How can a small protein grip a surface where greasy side chains sit among charges that water holds tightly? That is the problem posed by this site on a HicB-like antitoxin domain-containing protein from Chloroflexota, where helices, strands and loops meet.

The target sequence, possibly one domain of the protein: MNPKHYSMLIQWDPRDNIYVVTIPELAGCRTHGDTYEEAIKNALEVIELWIEDAQKAGEPIPQPTFAA

The starting design, a 92-residue helical minibinder: SGLSKEEIVKELKRVIRILGASIGVSHRETEKIEDEFGEEILELPEITEEAIEKLVEKIMEKLKELAETGDEEILERQKRFGLRLMKRVLNQ

This is the structural model for those sequences.
């Protein structure tokens, strides 16, 4: 599965002046970064880790979604 | 394994960051926990899988106190995820 196919919701959190990324297709898949670019990079890494963890646990891996 | 203590501390902090974000703990509170447990790793005489499991348990207890969710299923899922991430780090 290509991590870049998953959705990213990137939100500015003014409480900590940081960007938070949520991957809505993947339960509990979140990260953050000090810049937009760093947040996206970290999100790609955490998506890979999430998928690998689900595979090793024998858990289903949600497909990327497109709402057209 | 091949990782130095410093590298293991970096990986633990990254895992704490991921876990805190996933359950709604603020970045500032998560950073405090990263620093606390990073220091605890440096003080261990030997880094074993059992020691890391105990650390992840302690980390999740602290994050749970600060979490936006009280859903025990979500918290247990994220603890299991953190344990598997750290075990993978140790088995590099």
């Amino acid at each position: 599965m290509n991590p870049k196919h998953y959705s990213m919701l990137i939100q500015w959190d003014p409480r900590d002046n940081i960007y938070v990324v949520t991957i809505p297709e993947l339960a509990g898949c979140r990260t953050h970064g000090d810049t937009y670019e760093e947040a996206i990079k970290n999100a790609l890494e955490v998506i890979e880790l999430w998928i690998e963890d689900a595979q090793k646990a024998g858990e289903p891996i949600p497909q990327p979604t497109f709402a057209a | 394994s091949g990782l130095s203590k410093e590298e293991i501390v970096k990986e633990l902090k990254r895992v704490i960051r991921i876990l805190g974000a996933s359950i709604g703990v603020s970045h500032r509170e998560t950073e405090k926990i990263e620093d606390e447990f990073g220091e605890e790793i440096l003080e261990l005489p030997e880094i074993t899988e059992e020691a890391i499991e105990k650390l992840v348990e302690k980390i999740m207890e602290k994050l749970k106190e600060l979490a936006e969710t009280g859903d025990e299923e979500i918290l247990e899922r994220q603890k299991r995820f953190g344990l598997r991430l750290m075990k993978r780090v140790l088995n590099q």

All structures here are computed, and every change in binding is a prediction rather than a measurement. Each mutant carries one substitution in the binder and is compared with the parent, the best design so far.

## Methionine at 84

The starting design has no reliable placement on the target, so its R84 has no definite partners. What comes of R to M at position 84, in helix 4?

Predicted affinity increases greatly, and the mutant becomes the parent. M84 rests against target E52 and D53, perhaps because its flexible, nonpolar chain fits along their carbon stems.

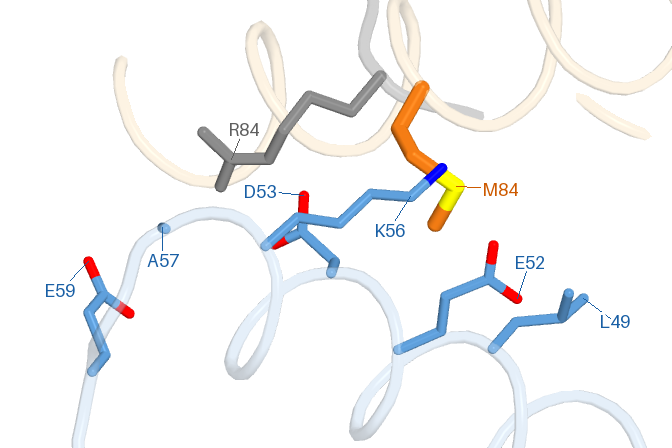
R (gray) to M (orange) at binder position 84, with target residues including E52 and D53 in blue. Only one of the repeated predictions is pictured each time, with dashes for its possible hydrogen bonds; some don't hold up in repeat predictions, and the text doesn't count them.

## Leucine at 81

Binder F81, in helix 4, lies against target V46, L49, W50 and D53. How does F to L at position 81 fare?

Predicted affinity decreases, so F81 stays. Leucine reaches only target L49 and W50, which suggests poorer coverage of the patch, although contacts also shift elsewhere.

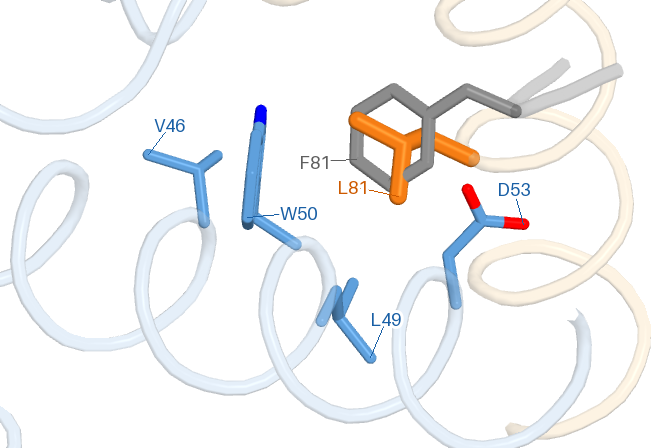
F to L at position 81, with target V46, L49, W50 and D53.

## Arginine at 81

One of that ring's partners, target D53, is acidic. What about F to R at position 81?

A steep decrease in predicted affinity rules it out. The binder no longer docks convincingly, probably because burying a charge beside target L49 and W50 is costly.

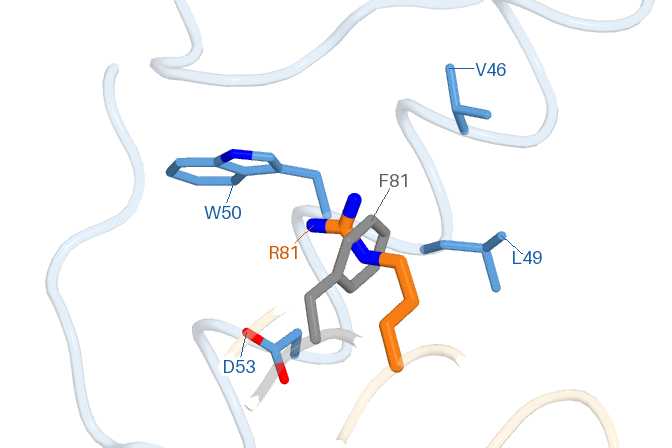
F to R at position 81, with target V46, L49, W50 and D53.

## Lysine at 14

In helix 1, binder R14 forms a salt bridge with target E45. Does R to K at position 14 matter?

Predicted affinity holds about level, and R14 remains. Lysine finds no lasting partner, so this bridge seems to contribute little.

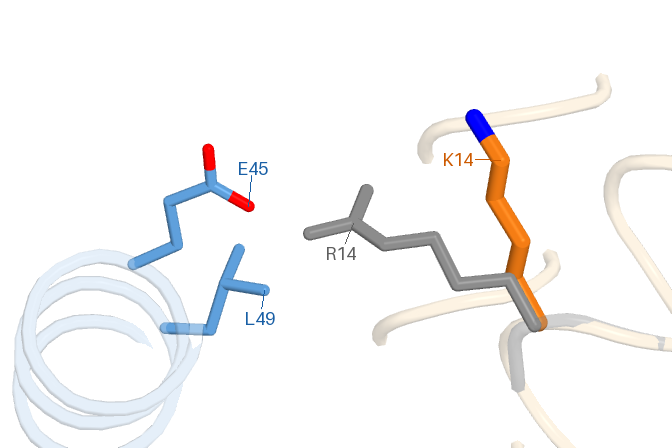
R to K at position 14, with target E45 and L49.

## Lysine at 27

Binder H27, in helix 2, touches target D16 and I18 and makes a backbone hydrogen bond to D16. What does H to K at position 27 do?

It increases predicted affinity and is carried forward. Lysine keeps those contacts and adds a salt bridge to target D34, the likely source of the gain.

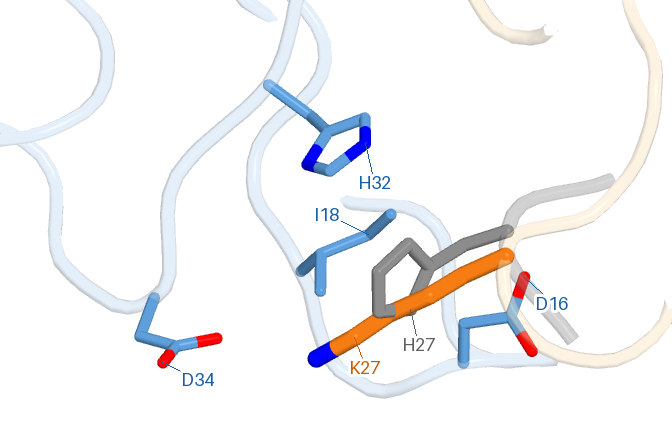
H to K at position 27, with target D16, I18, H32 and D34.

## Valine at 22

Binder S22, in helix 1, just grazes target G28 and R30. What follows from S to V at position 22?

Predicted affinity decreases sharply, and serine stays. No dependable binding arrangement emerges, possibly because branched valine is too bulky here.

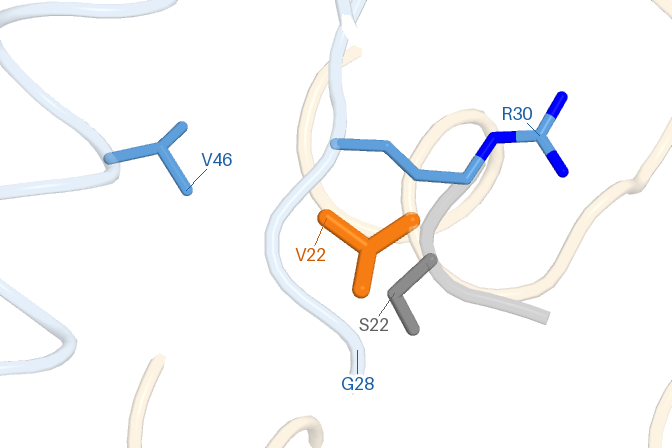
S to V at position 22, with target G28, R30 and V46.

## Isoleucine at 81

The parent's F81 now contacts target L49, W50 and D53. Which way does F to I at position 81 go?

Predicted affinity increases, giving a new parent. I81 meets target L49 and D53, while binder I18, A21 and I74 gain contacts with target L49, H32 and G28, respectively, and some others lapse. Since leucine fared worse in an earlier parent, shape rather than smaller size may let the helices settle.

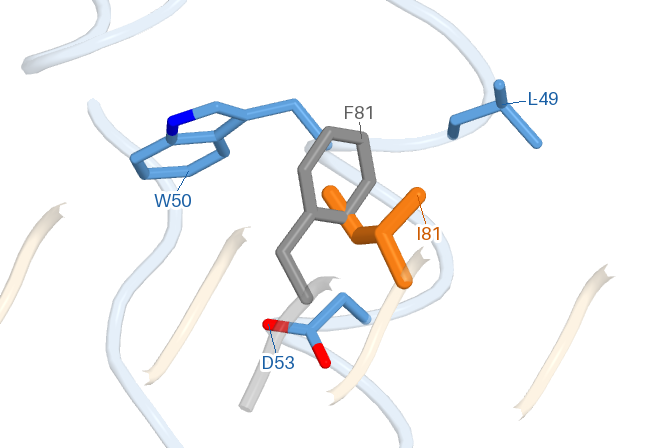
F to I at position 81, with target L49, W50 and D53.

## Leucine at 74

Binder I74, in helix 4, sits against target G28. Does moving a methyl group, with I to L at position 74, make a difference?

It brings a large decrease in predicted affinity, so I74 is retained. Leucine still touches G28, but binder E68 loses its salt bridges to target R15 and R30. The altered branching may displace the loop carrying E68.

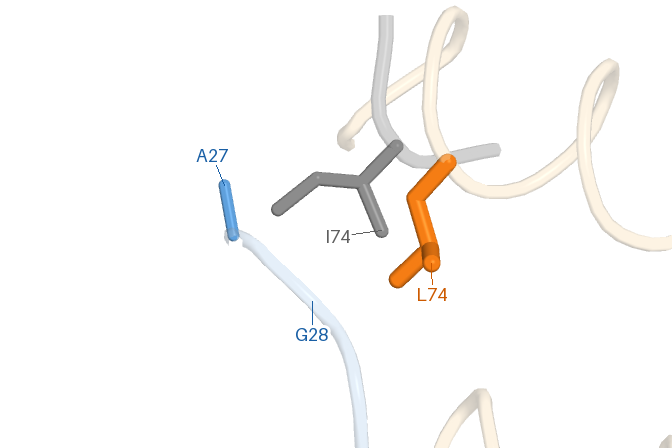
I to L at position 74, with target A27 and G28.

## Serine at 80

Binder R80, in helix 4, leans on target D53 and pairs with the charges of D53 and E59. What happens with R to S at position 80?

Predicted affinity is essentially unchanged, and the parent stands. Serine hydrogen-bonds to target D53, which, with new contacts from binder R77 and Q78, may offset the lost bridges.

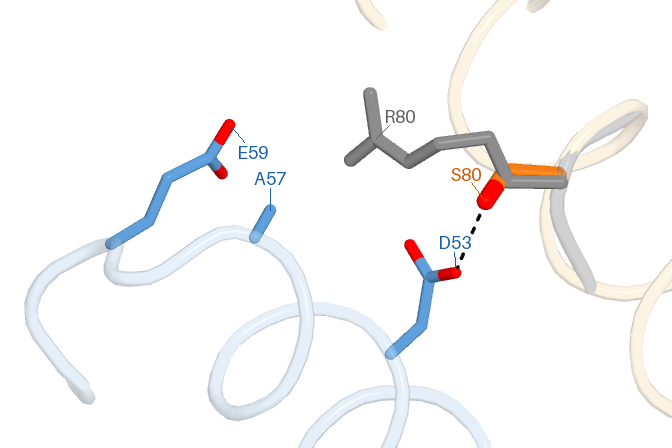
R to S at position 80, with target D53, A57 and E59.

## Valine at 80

With the same arginine bridging target D53 and E59, how does R to V at position 80 compare?

Predicted affinity decreases greatly, and R80 stays. Valine touches D53, while binder I18, E68 and I81 each lose a contact. Unlike arginine or serine, its side chain cannot hydrogen-bond, so it may shield the acid from water without compensation.

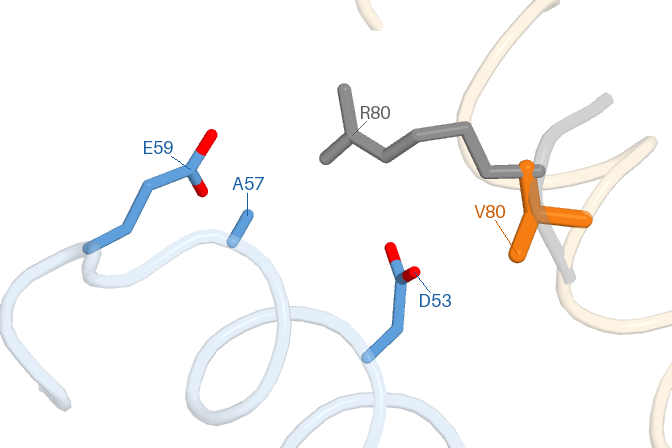
R to V at position 80, with target D53, A57 and E59.

## Phenylalanine at 17

Binder R17, in helix 1, has no consistent target partner. What is the effect of R to F at position 17?

An increase in predicted affinity makes this mutant the parent. The ring lies against target H32 and N42, plausibly suiting their flat side-chain groups. Binder K27 also reaches H32, as binder A21 lets go of it.

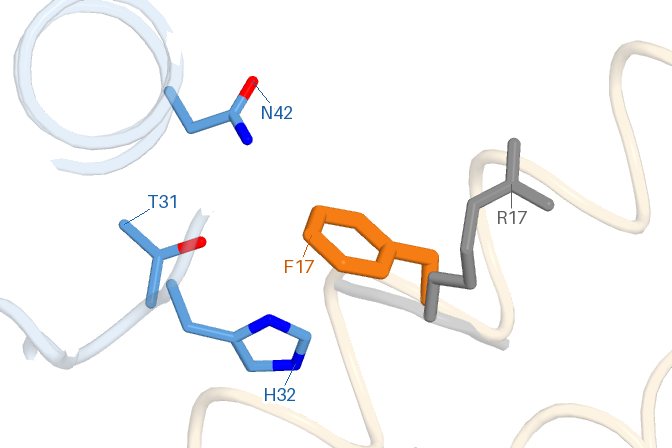
R to F at position 17, with target T31, H32 and N42.

## Asparagine at 26

S26, in a binder loop, only brushes target D16. Where does S to N at position 26 lead?

Predicted affinity decreases, so serine remains. Asparagine is just as marginal and binder A21 regains target H32, leaving the decline unexplained by contacts.

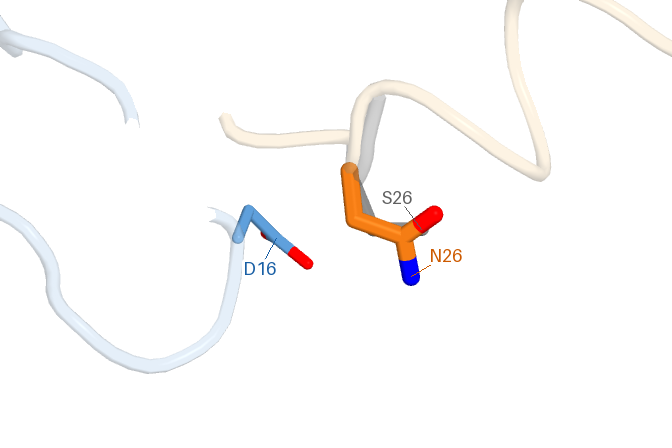
S to N at position 26, with target D16.

## Valine at 22 again

Binder S22 still skims target G28 and R30. How does S to V at position 22 behave in a parent carrying I81 and F17?

Again predicted affinity decreases steeply, and valine is dropped. This time the binder docks, with V22 scarcely touching the same pair, but its K27, R77 and R80 each lose an interaction. Extra bulk may nudge it out of alignment.

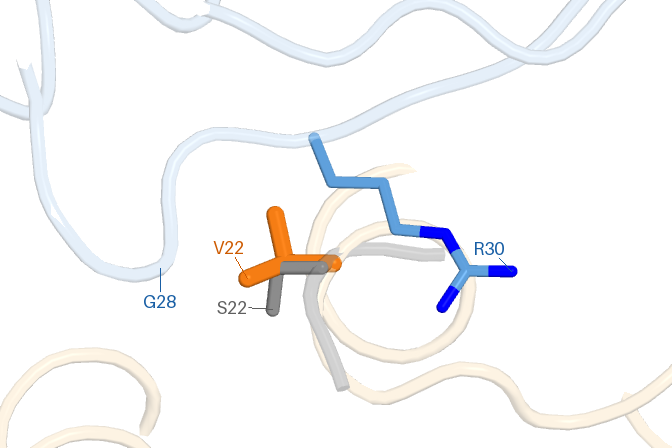
S to V at position 22, with target G28 and R30.

## Isoleucine at 17

Binder F17 covers target H32 and N42. What does F to I at position 17 change?

With isoleucine, predicted affinity decreases, so the ring is kept. I17 hardly reaches H32 and misses N42, suggesting that a broad, flat face matters more than greasiness alone.

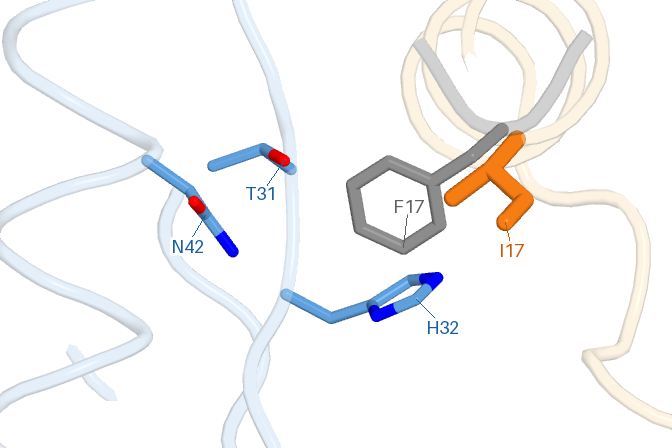
F to I at position 17, with target T31, H32 and N42.

## Glycine at 27

Binder K27 contacts target D16 and H32 and bridges to D34. What results from K to G at position 27?

Predicted affinity decreases, leaving lysine in place. Glycine holds no stable contact, not even the backbone hydrogen bond, so a side chain probably helps anchor this part of the helix.

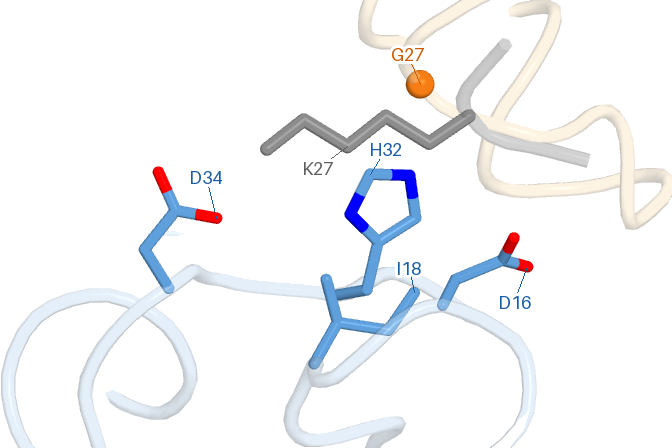
K to G at position 27, with target D16, I18, H32 and D34.

## Lysine at 77

Binder R77, in helix 4, lies on target W50 and forms salt bridges with D53 and E59. How is R to K at position 77 received?

Predicted affinity barely moves, and the parent keeps R77. Lysine preserves those interactions and adds a hydrogen bond to the W50 backbone, so either long, positive side chain appears to serve.

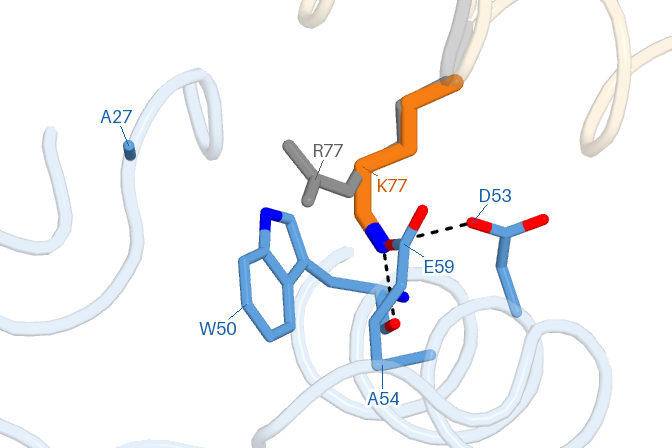
R to K at position 77, with target residues including W50, D53 and E59.

## What the target asks of a binder

The best design carries F17, K27, I81 and M84, and its predicted affinity is far above that of the start.

Its sequence: SGLSKEEIVKELKRVIFILGASIGVSKRETEKIEDEFGEEILELPEITEEAIEKLVEKIMEKLKELAETGDEEILERQKRIGLMLMKRVLNQ

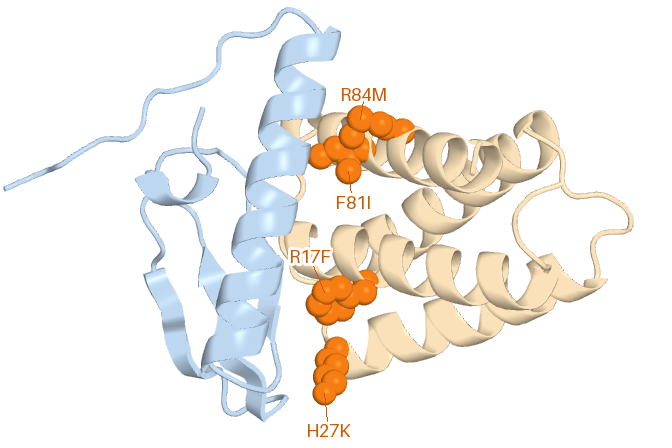
The final complex, with the target pale blue, the binder pale orange and the substituted side chains as orange spheres.

The predictions favor a nonpolar center on binder helices 1 and 4. Binder I18, I81 and L85 gather around target L49, methionine at 84 lies along target E52 and K56, and an aromatic ring at 17 covers target H32 and N42. Shape appears to count, with isoleucine favored at 74 and 81.

Around that center, the models favor complementary charges: lysine at 27 for target D34, arginine or lysine at 77 for target D53 and E59, and probably binder E68 for target R15 and R30. Position 80 seems to need a hydrogen-bond donor, whereas the salt bridge from 14 looks dispensable.

The predictions argue against arginine at 81, leucine at 74 or 81, valine at 22 or 80, asparagine at 26, and giving up the ring at 17 or the side chain at 27.